# Reading an Antibody Interface on a Coat F Protein

The starting design is an antibody Fv, made of a heavy chain (HC) and a light chain (LC), and its target is a Coat F domain-containing protein from Bacillaceae. Nothing here comes from an assay: all structures and effects on binding are model predictions.

Target: MSDETKESLLIETVKTQHAILELLNSSLLETIKHQKSLPKDEQNQDLVHFSEQMRTVVARKPKLKNNYQKLNDQYGLSFND

Starting design: VH: EVQLQQSGAELVKPGASVKLSCTASGFTFTNDQFHWVKQRPEQGLEWIGRIWLDDGVTKYDPKFQGKATITADTSSNSAYLQLSSLTSEDTAVYYCSRPKEDSSFAYWGQGTLVTVSA VL: DIQMTQSPSSLSASLGGKVTITCKASQDVYGWLAWYQHKPGKGPRLLIHYADKLAPGIPSRFSGSGSGRDYSFSISNLEPEDIATYYCLQDYLSATFGGGTKLEIK

Numbering runs sequentially along each chain. Binder residues are marked HC or LC, and unmarked residues belong to the target.

The HC sits against the helix carrying Asn66, Gln69, Lys70 and Asp73, mainly through CDR-H2. The LC spreads from helical His18 and Glu22 to Arg55, Lys65 and the loop residues Arg60 and Asn80. Each mutant is made from the current lead and compared with it.

## 1. HC Lys59Tyr

Binding after HC Lys59Tyr is predicted to be far weaker. This CDR-H2 lysine hydrogen-bonds to Asn72 and lies against Asp73. A rigid, neutral ring may be a poor substitute for a flexible cation beside that acid, although the mutant yields no reliable pose to check.

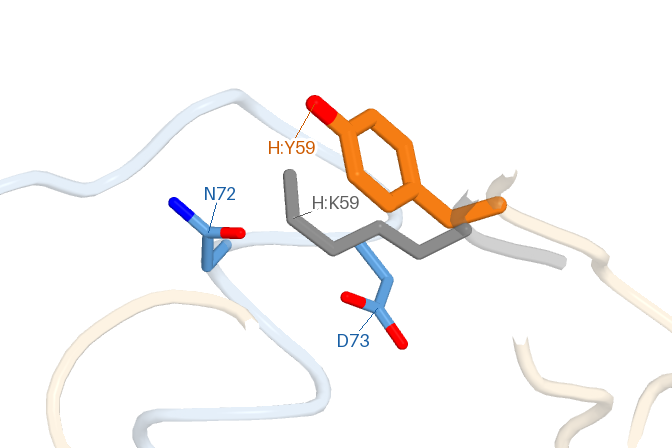
HC Lys59Tyr is overlaid on the current lead's pose near Asn72 and Asp73, with the old side chain gray, the new one orange and target residues blue. Each close-up shows one of several predicted models, with close polar atoms joined by dashes; the text goes by what most predictions agree on, which may be fewer bonds.

## 2. LC Asp91Arg

LC Asp91Arg probably makes a much worse binder. In CDR-L3, the aspartate forms a salt bridge with Lys65 while its backbone hydrogen-bonds to Gln69. The mutant cannot be placed with confidence, but setting a positive charge against Lys65 is a likely cause.

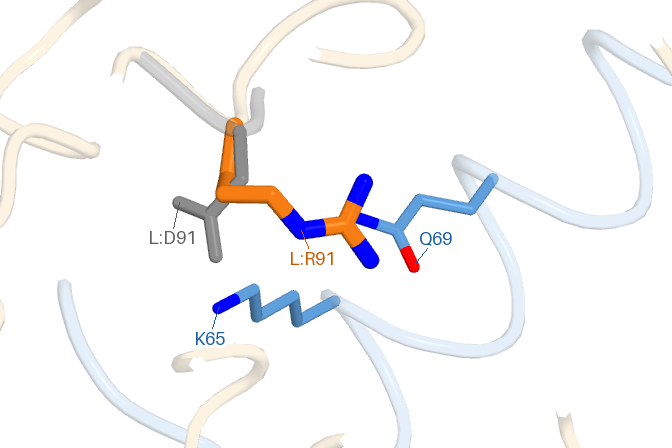
LC Asp91Arg is overlaid on the current lead's pose near Lys65 and Gln69.

## 3. LC Leu93Gln

For the complex, LC Leu93Gln is predicted to be affinity-neutral. The CDR-L3 leucine rests on Tyr68, Asn72 and Phe79. Glutamine still touches the last two and hydrogen-bonds to the backbone of Tyr68, Leu77 and Phe79, apparently trading nonpolar contact for polar bonds at even value. Leucine stays.

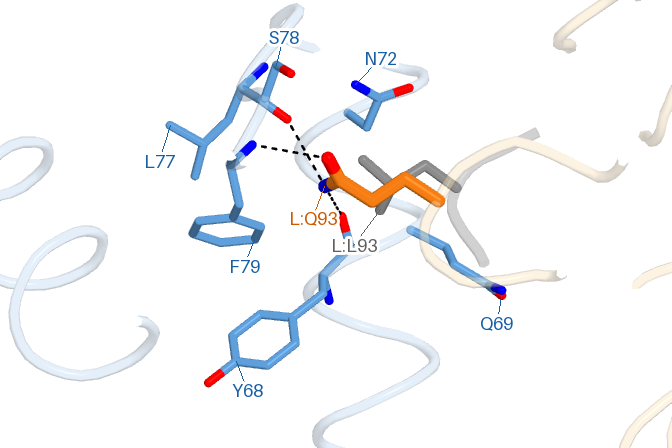
LC Leu93Gln is drawn with Tyr68, Asn72, Leu77 and Phe79.

## 4. LC Tyr50Glu and LC Tyr92Asp

Carrying LC Tyr50Glu and LC Tyr92Asp, the binder is predicted to fall far short of the current lead. LC Tyr50, in CDR-L2, covers Ala59 and Arg60. LC Tyr92, in CDR-L3, hydrogen-bonds to His18, touches Phe79 and bonds to Gln69 through its backbone. Small acids cannot supply the rings' broad surfaces, but with two edits and no dependable pose, the blame cannot be divided.

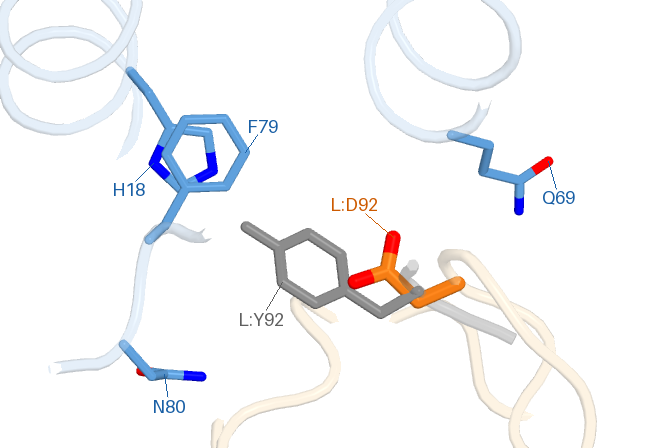
LC Tyr92Asp is overlaid on the current lead's pose near His18, Gln69, Phe79 and Asn80.

## 5. LC Tyr92Phe and LC Leu93Gly

Binding after LC Tyr92Phe and LC Leu93Gly is predicted to be weaker. Phenylalanine lacks the hydroxyl available to His18, and glycine removes the side chain resting on Tyr68, Asn72 and Phe79. Either loss could matter, and the mutant's pose is uncertain.

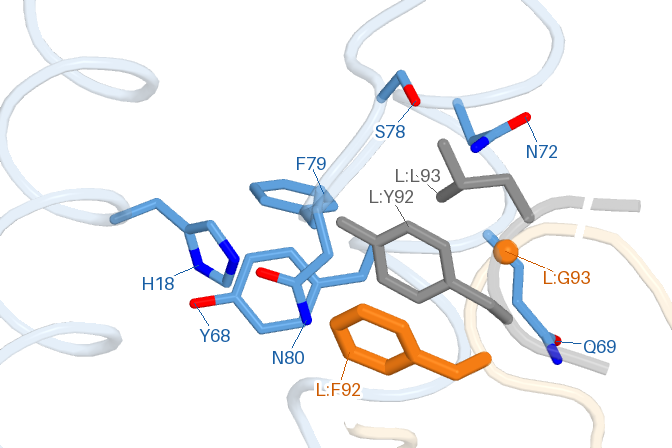
LC Tyr92Phe and LC Leu93Gly are drawn with His18, Tyr68, Asn72 and Phe79.

## 6. LC Gly31Phe

LC Gly31Phe is expected to make a better binder. The CDR-L1 glycine has no lasting target contact, whereas phenylalanine reaches helical Asn25 and Leu29. Covering this unused, partly nonpolar surface plausibly outweighs the hydrogen bond lost between LC Tyr30 and Asn80. This mutant becomes the current lead.

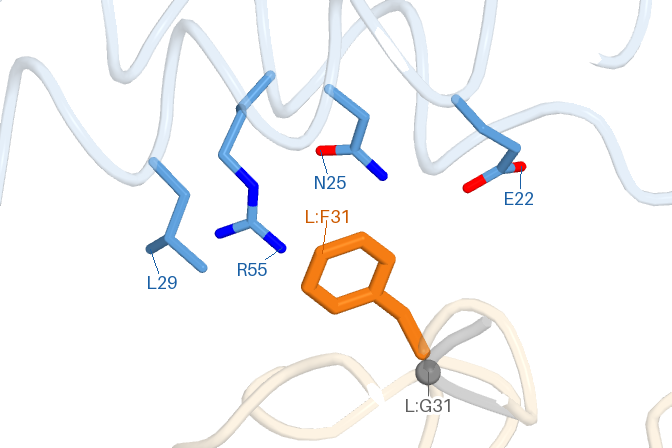
LC Gly31Phe is drawn with Glu22, Asn25, Leu29 and Arg55.

## 7. LC Lys53Ile

In the modelled complex, LC Lys53Ile enhances affinity. In the current lead, this CDR-L2 lysine only grazes Thr56 and Ala59, while isoleucine settles against Arg55 and Thr56. Better packing and the removal of a positive charge near target arginines may both help. Elsewhere, HC Lys59 gains a salt bridge with Asp73. The edit is carried forward.

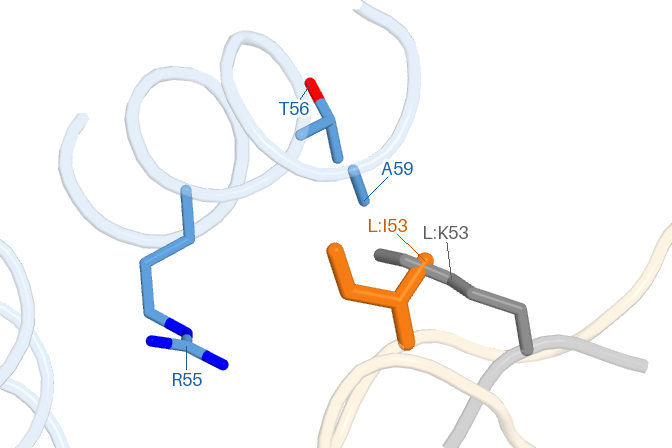
LC Lys53Ile is drawn with Arg55, Thr56 and Ala59.

## 8. LC Ile53Gly and LC Leu93Val

With LC Ile53Gly and LC Leu93Val, the binder is predicted to underperform the current lead. Glycine gives up the packing on Arg55 and Thr56, and valine keeps Asn72 but loses Tyr68. The bridge from HC Lys59 to Asp73 also disappears. Both edits shrink a contacting side chain, and this mutant alone cannot separate their effects.

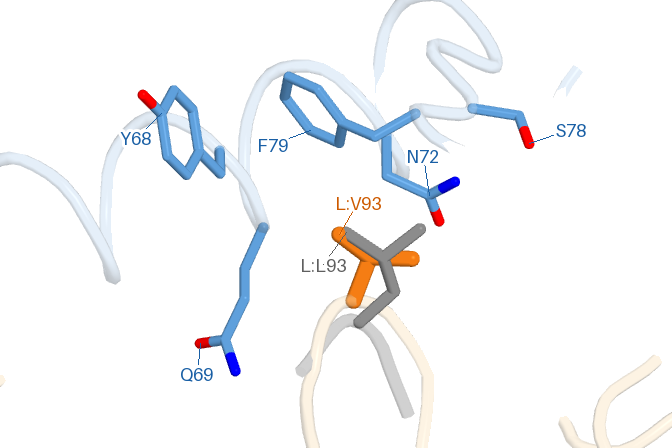
LC Leu93Val is drawn with Tyr68, Asn72 and Phe79.

## 9. LC Leu93Asn

Binding after LC Leu93Asn is computed to be far weaker. Asparagine retains Asn72 but loses Tyr68, and several CDR-L1 and CDR-L2 contacts slip. It may be too polar to replace leucine's packing, yet too short to make the bonds glutamine made with the target backbone.

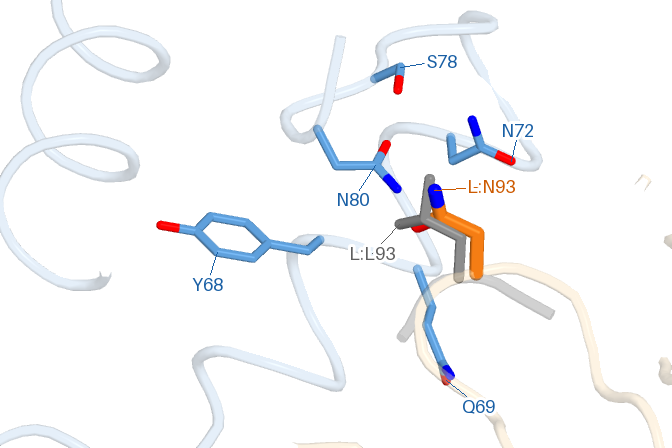
LC Leu93Asn is drawn with Tyr68, Asn72 and Asn80.

## 10. LC Tyr30Glu

LC Tyr30Glu is likely, by prediction, to bind less well. The CDR-L1 tyrosine lies across His18, Glu22 and Asn80. Glutamate hydrogen-bonds to His18 and Asn80 but brings its charge close to Glu22. That repulsion, together with the missing ring, probably costs more than the new bonds return.

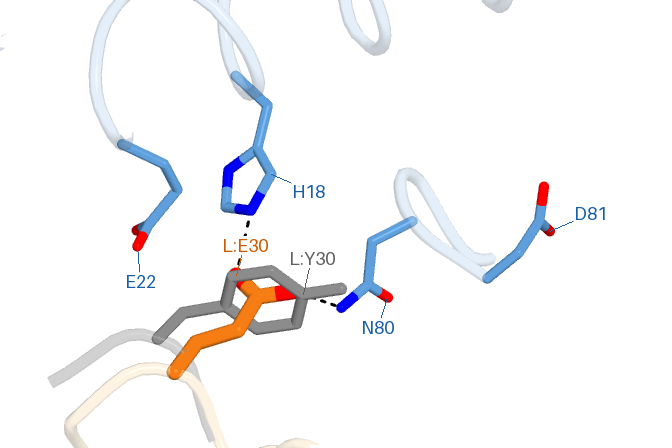
LC Tyr30Glu is drawn with His18, Glu22, Asn80 and Asp81.

## 11. HC Asp102Gly and LC Asp52Glu

Together, HC Asp102Gly and LC Asp52Glu are predicted to enhance affinity. In CDR-H3, the aspartate touches Lys63 and Lys65 and bonds to the backbone of Leu64 and Lys65, while glycine keeps only its own backbone bond to Lys65. In CDR-L2, glutamate preserves the salt bridge with Arg55 but gives up packing on Leu29 and Arg55.

Both sites lose contacts, so they do not explain the gain directly. However, LC Trp32, LC Tyr50 and LC Ile53 all gain contact with Arg60, suggesting a better fit against that loop. Neither edit can take sole credit, and both join the current lead.

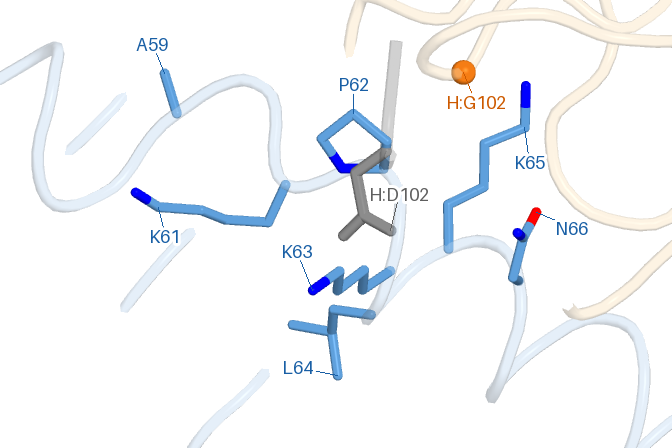
HC Asp102Gly is drawn with Pro62, Lys63, Leu64 and Lys65.

## 12. LC Trp32Leu

The binder carrying LC Trp32Leu is predicted to trail the current lead by a wide margin. The CDR-L1 tryptophan spans Arg60, Lys61 and Lys65, whereas leucine reaches only Lys65. LC Asp91 also loses its backbone bond to Lys65. A broad aromatic face seems to suit these long, positively charged side chains.

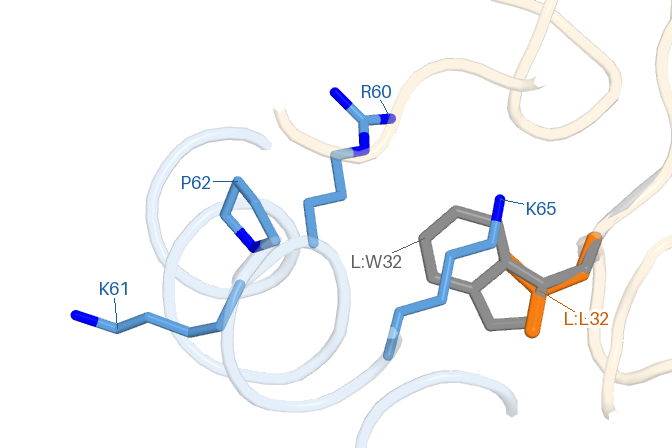
LC Trp32Leu is drawn with Arg60, Lys61, Pro62 and Lys65.

## 13. HC Arg50His and HC Trp52His

Binding after HC Arg50His and HC Trp52His is predicted to be much weaker. Both CDR-H2 histidines hydrogen-bond to Asp73, but the arginine's salt bridge to it and packing on Gln69 are gone. So is the tryptophan's contact with Asn66 and Gln69. Hydrogen bonds alone apparently cannot replace the combined charge and surface.

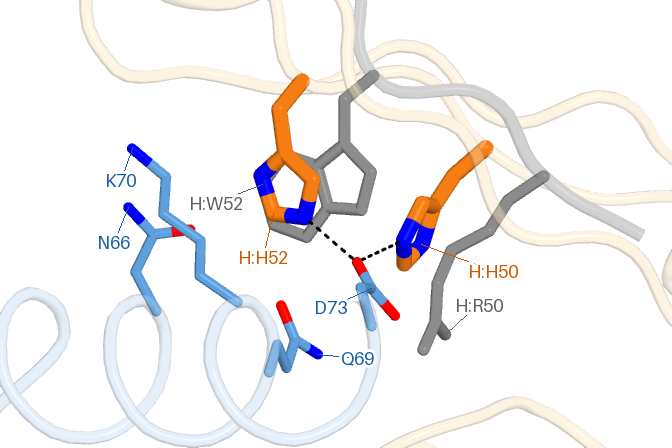
HC Arg50His and HC Trp52His are drawn with Asn66, Gln69, Lys70 and Asp73.

## 14. HC Arg50Thr

HC Arg50Thr is expected to be a far poorer binder. Threonine has neither the charge to pair with Asp73 nor arginine's reach toward Gln69. No trustworthy pose emerges, but this single edit shows that the arginine matters to the prediction even with HC Trp52 intact.

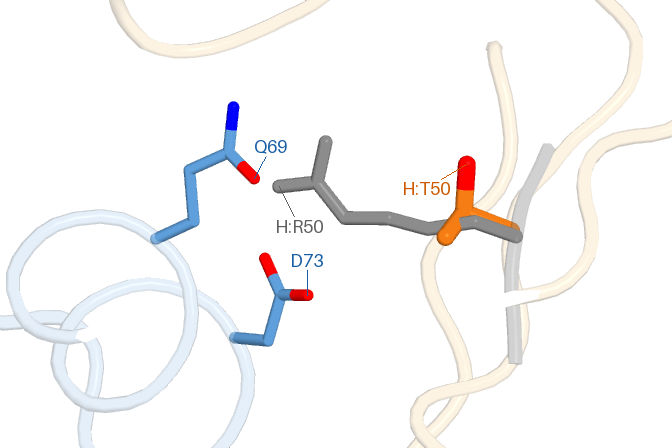
HC Arg50Thr is overlaid on the current lead's pose near Gln69 and Asp73.

## 15. LC Leu93Val

For the modelled complex, LC Leu93Val leaves affinity about the same. Valine keeps leucine's contacts with Tyr68 and Asn72 and also touches Phe79. This suggests that LC Ile53Gly drove the decline in mutant 8, although the current lead has changed since then. Leucine is retained.

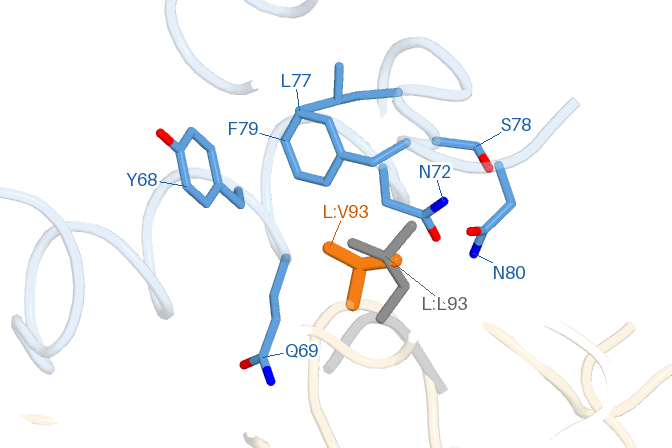
LC Leu93Val is drawn with Tyr68, Asn72 and Phe79.

## What the target wants

The best design is mutant 11, which carries LC Gly31Phe, LC Asp52Glu, LC Lys53Ile and HC Asp102Gly. It is predicted to bind far better than the start, with a confidently modelled interface.

Final design: VH: EVQLQQSGAELVKPGASVKLSCTASGFTFTNDQFHWVKQRPEQGLEWIGRIWLDDGVTKYDPKFQGKATITADTSSNSAYLQLSSLTSEDTAVYYCSRPKEGSSFAYWGQGTLVTVSA VL: DIQMTQSPSSLSASLGGKVTITCKASQDVYFWLAWYQHKPGKGPRLLIHYAEILAPGIPSRFSGSGSGRDYSFSISNLEPEDIATYYCLQDYLSATFGGGTKLEIK

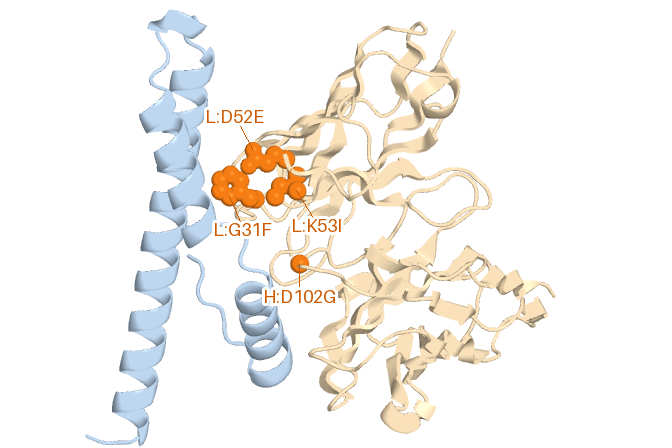
The final complex has the target in pale blue, the binder in pale orange and side chains that differ from the start as orange spheres.

The predictions favor matched charges: HC Arg50 and HC Lys59 beside Asp73, and LC Asp91 against Lys65. LC Glu52 pairs with Arg55, and the untested HC Asp54 and HC Asp55 pair with Lys70.

They also favor broad aromatic side chains, with LC Tyr30 over His18 and Glu22, LC Phe31 on Asn25 and Leu29, and LC Trp32 across Arg60, Lys61 and Lys65. HC Trp52, LC Tyr50 and LC Tyr92 look worth keeping, though each was changed only in a pair of edits. LC position 53 prefers nonpolar isoleucine to lysine, LC position 93 accepts leucine, valine or glutamine, and HC position 102 can be glycine, at least alongside LC Glu52.

The changes to avoid, on these predictions, are placing like charges beside Glu22 or Lys65, removing the cations near Asp73, shrinking the contacting rings, and putting short, polar asparagine at LC position 93.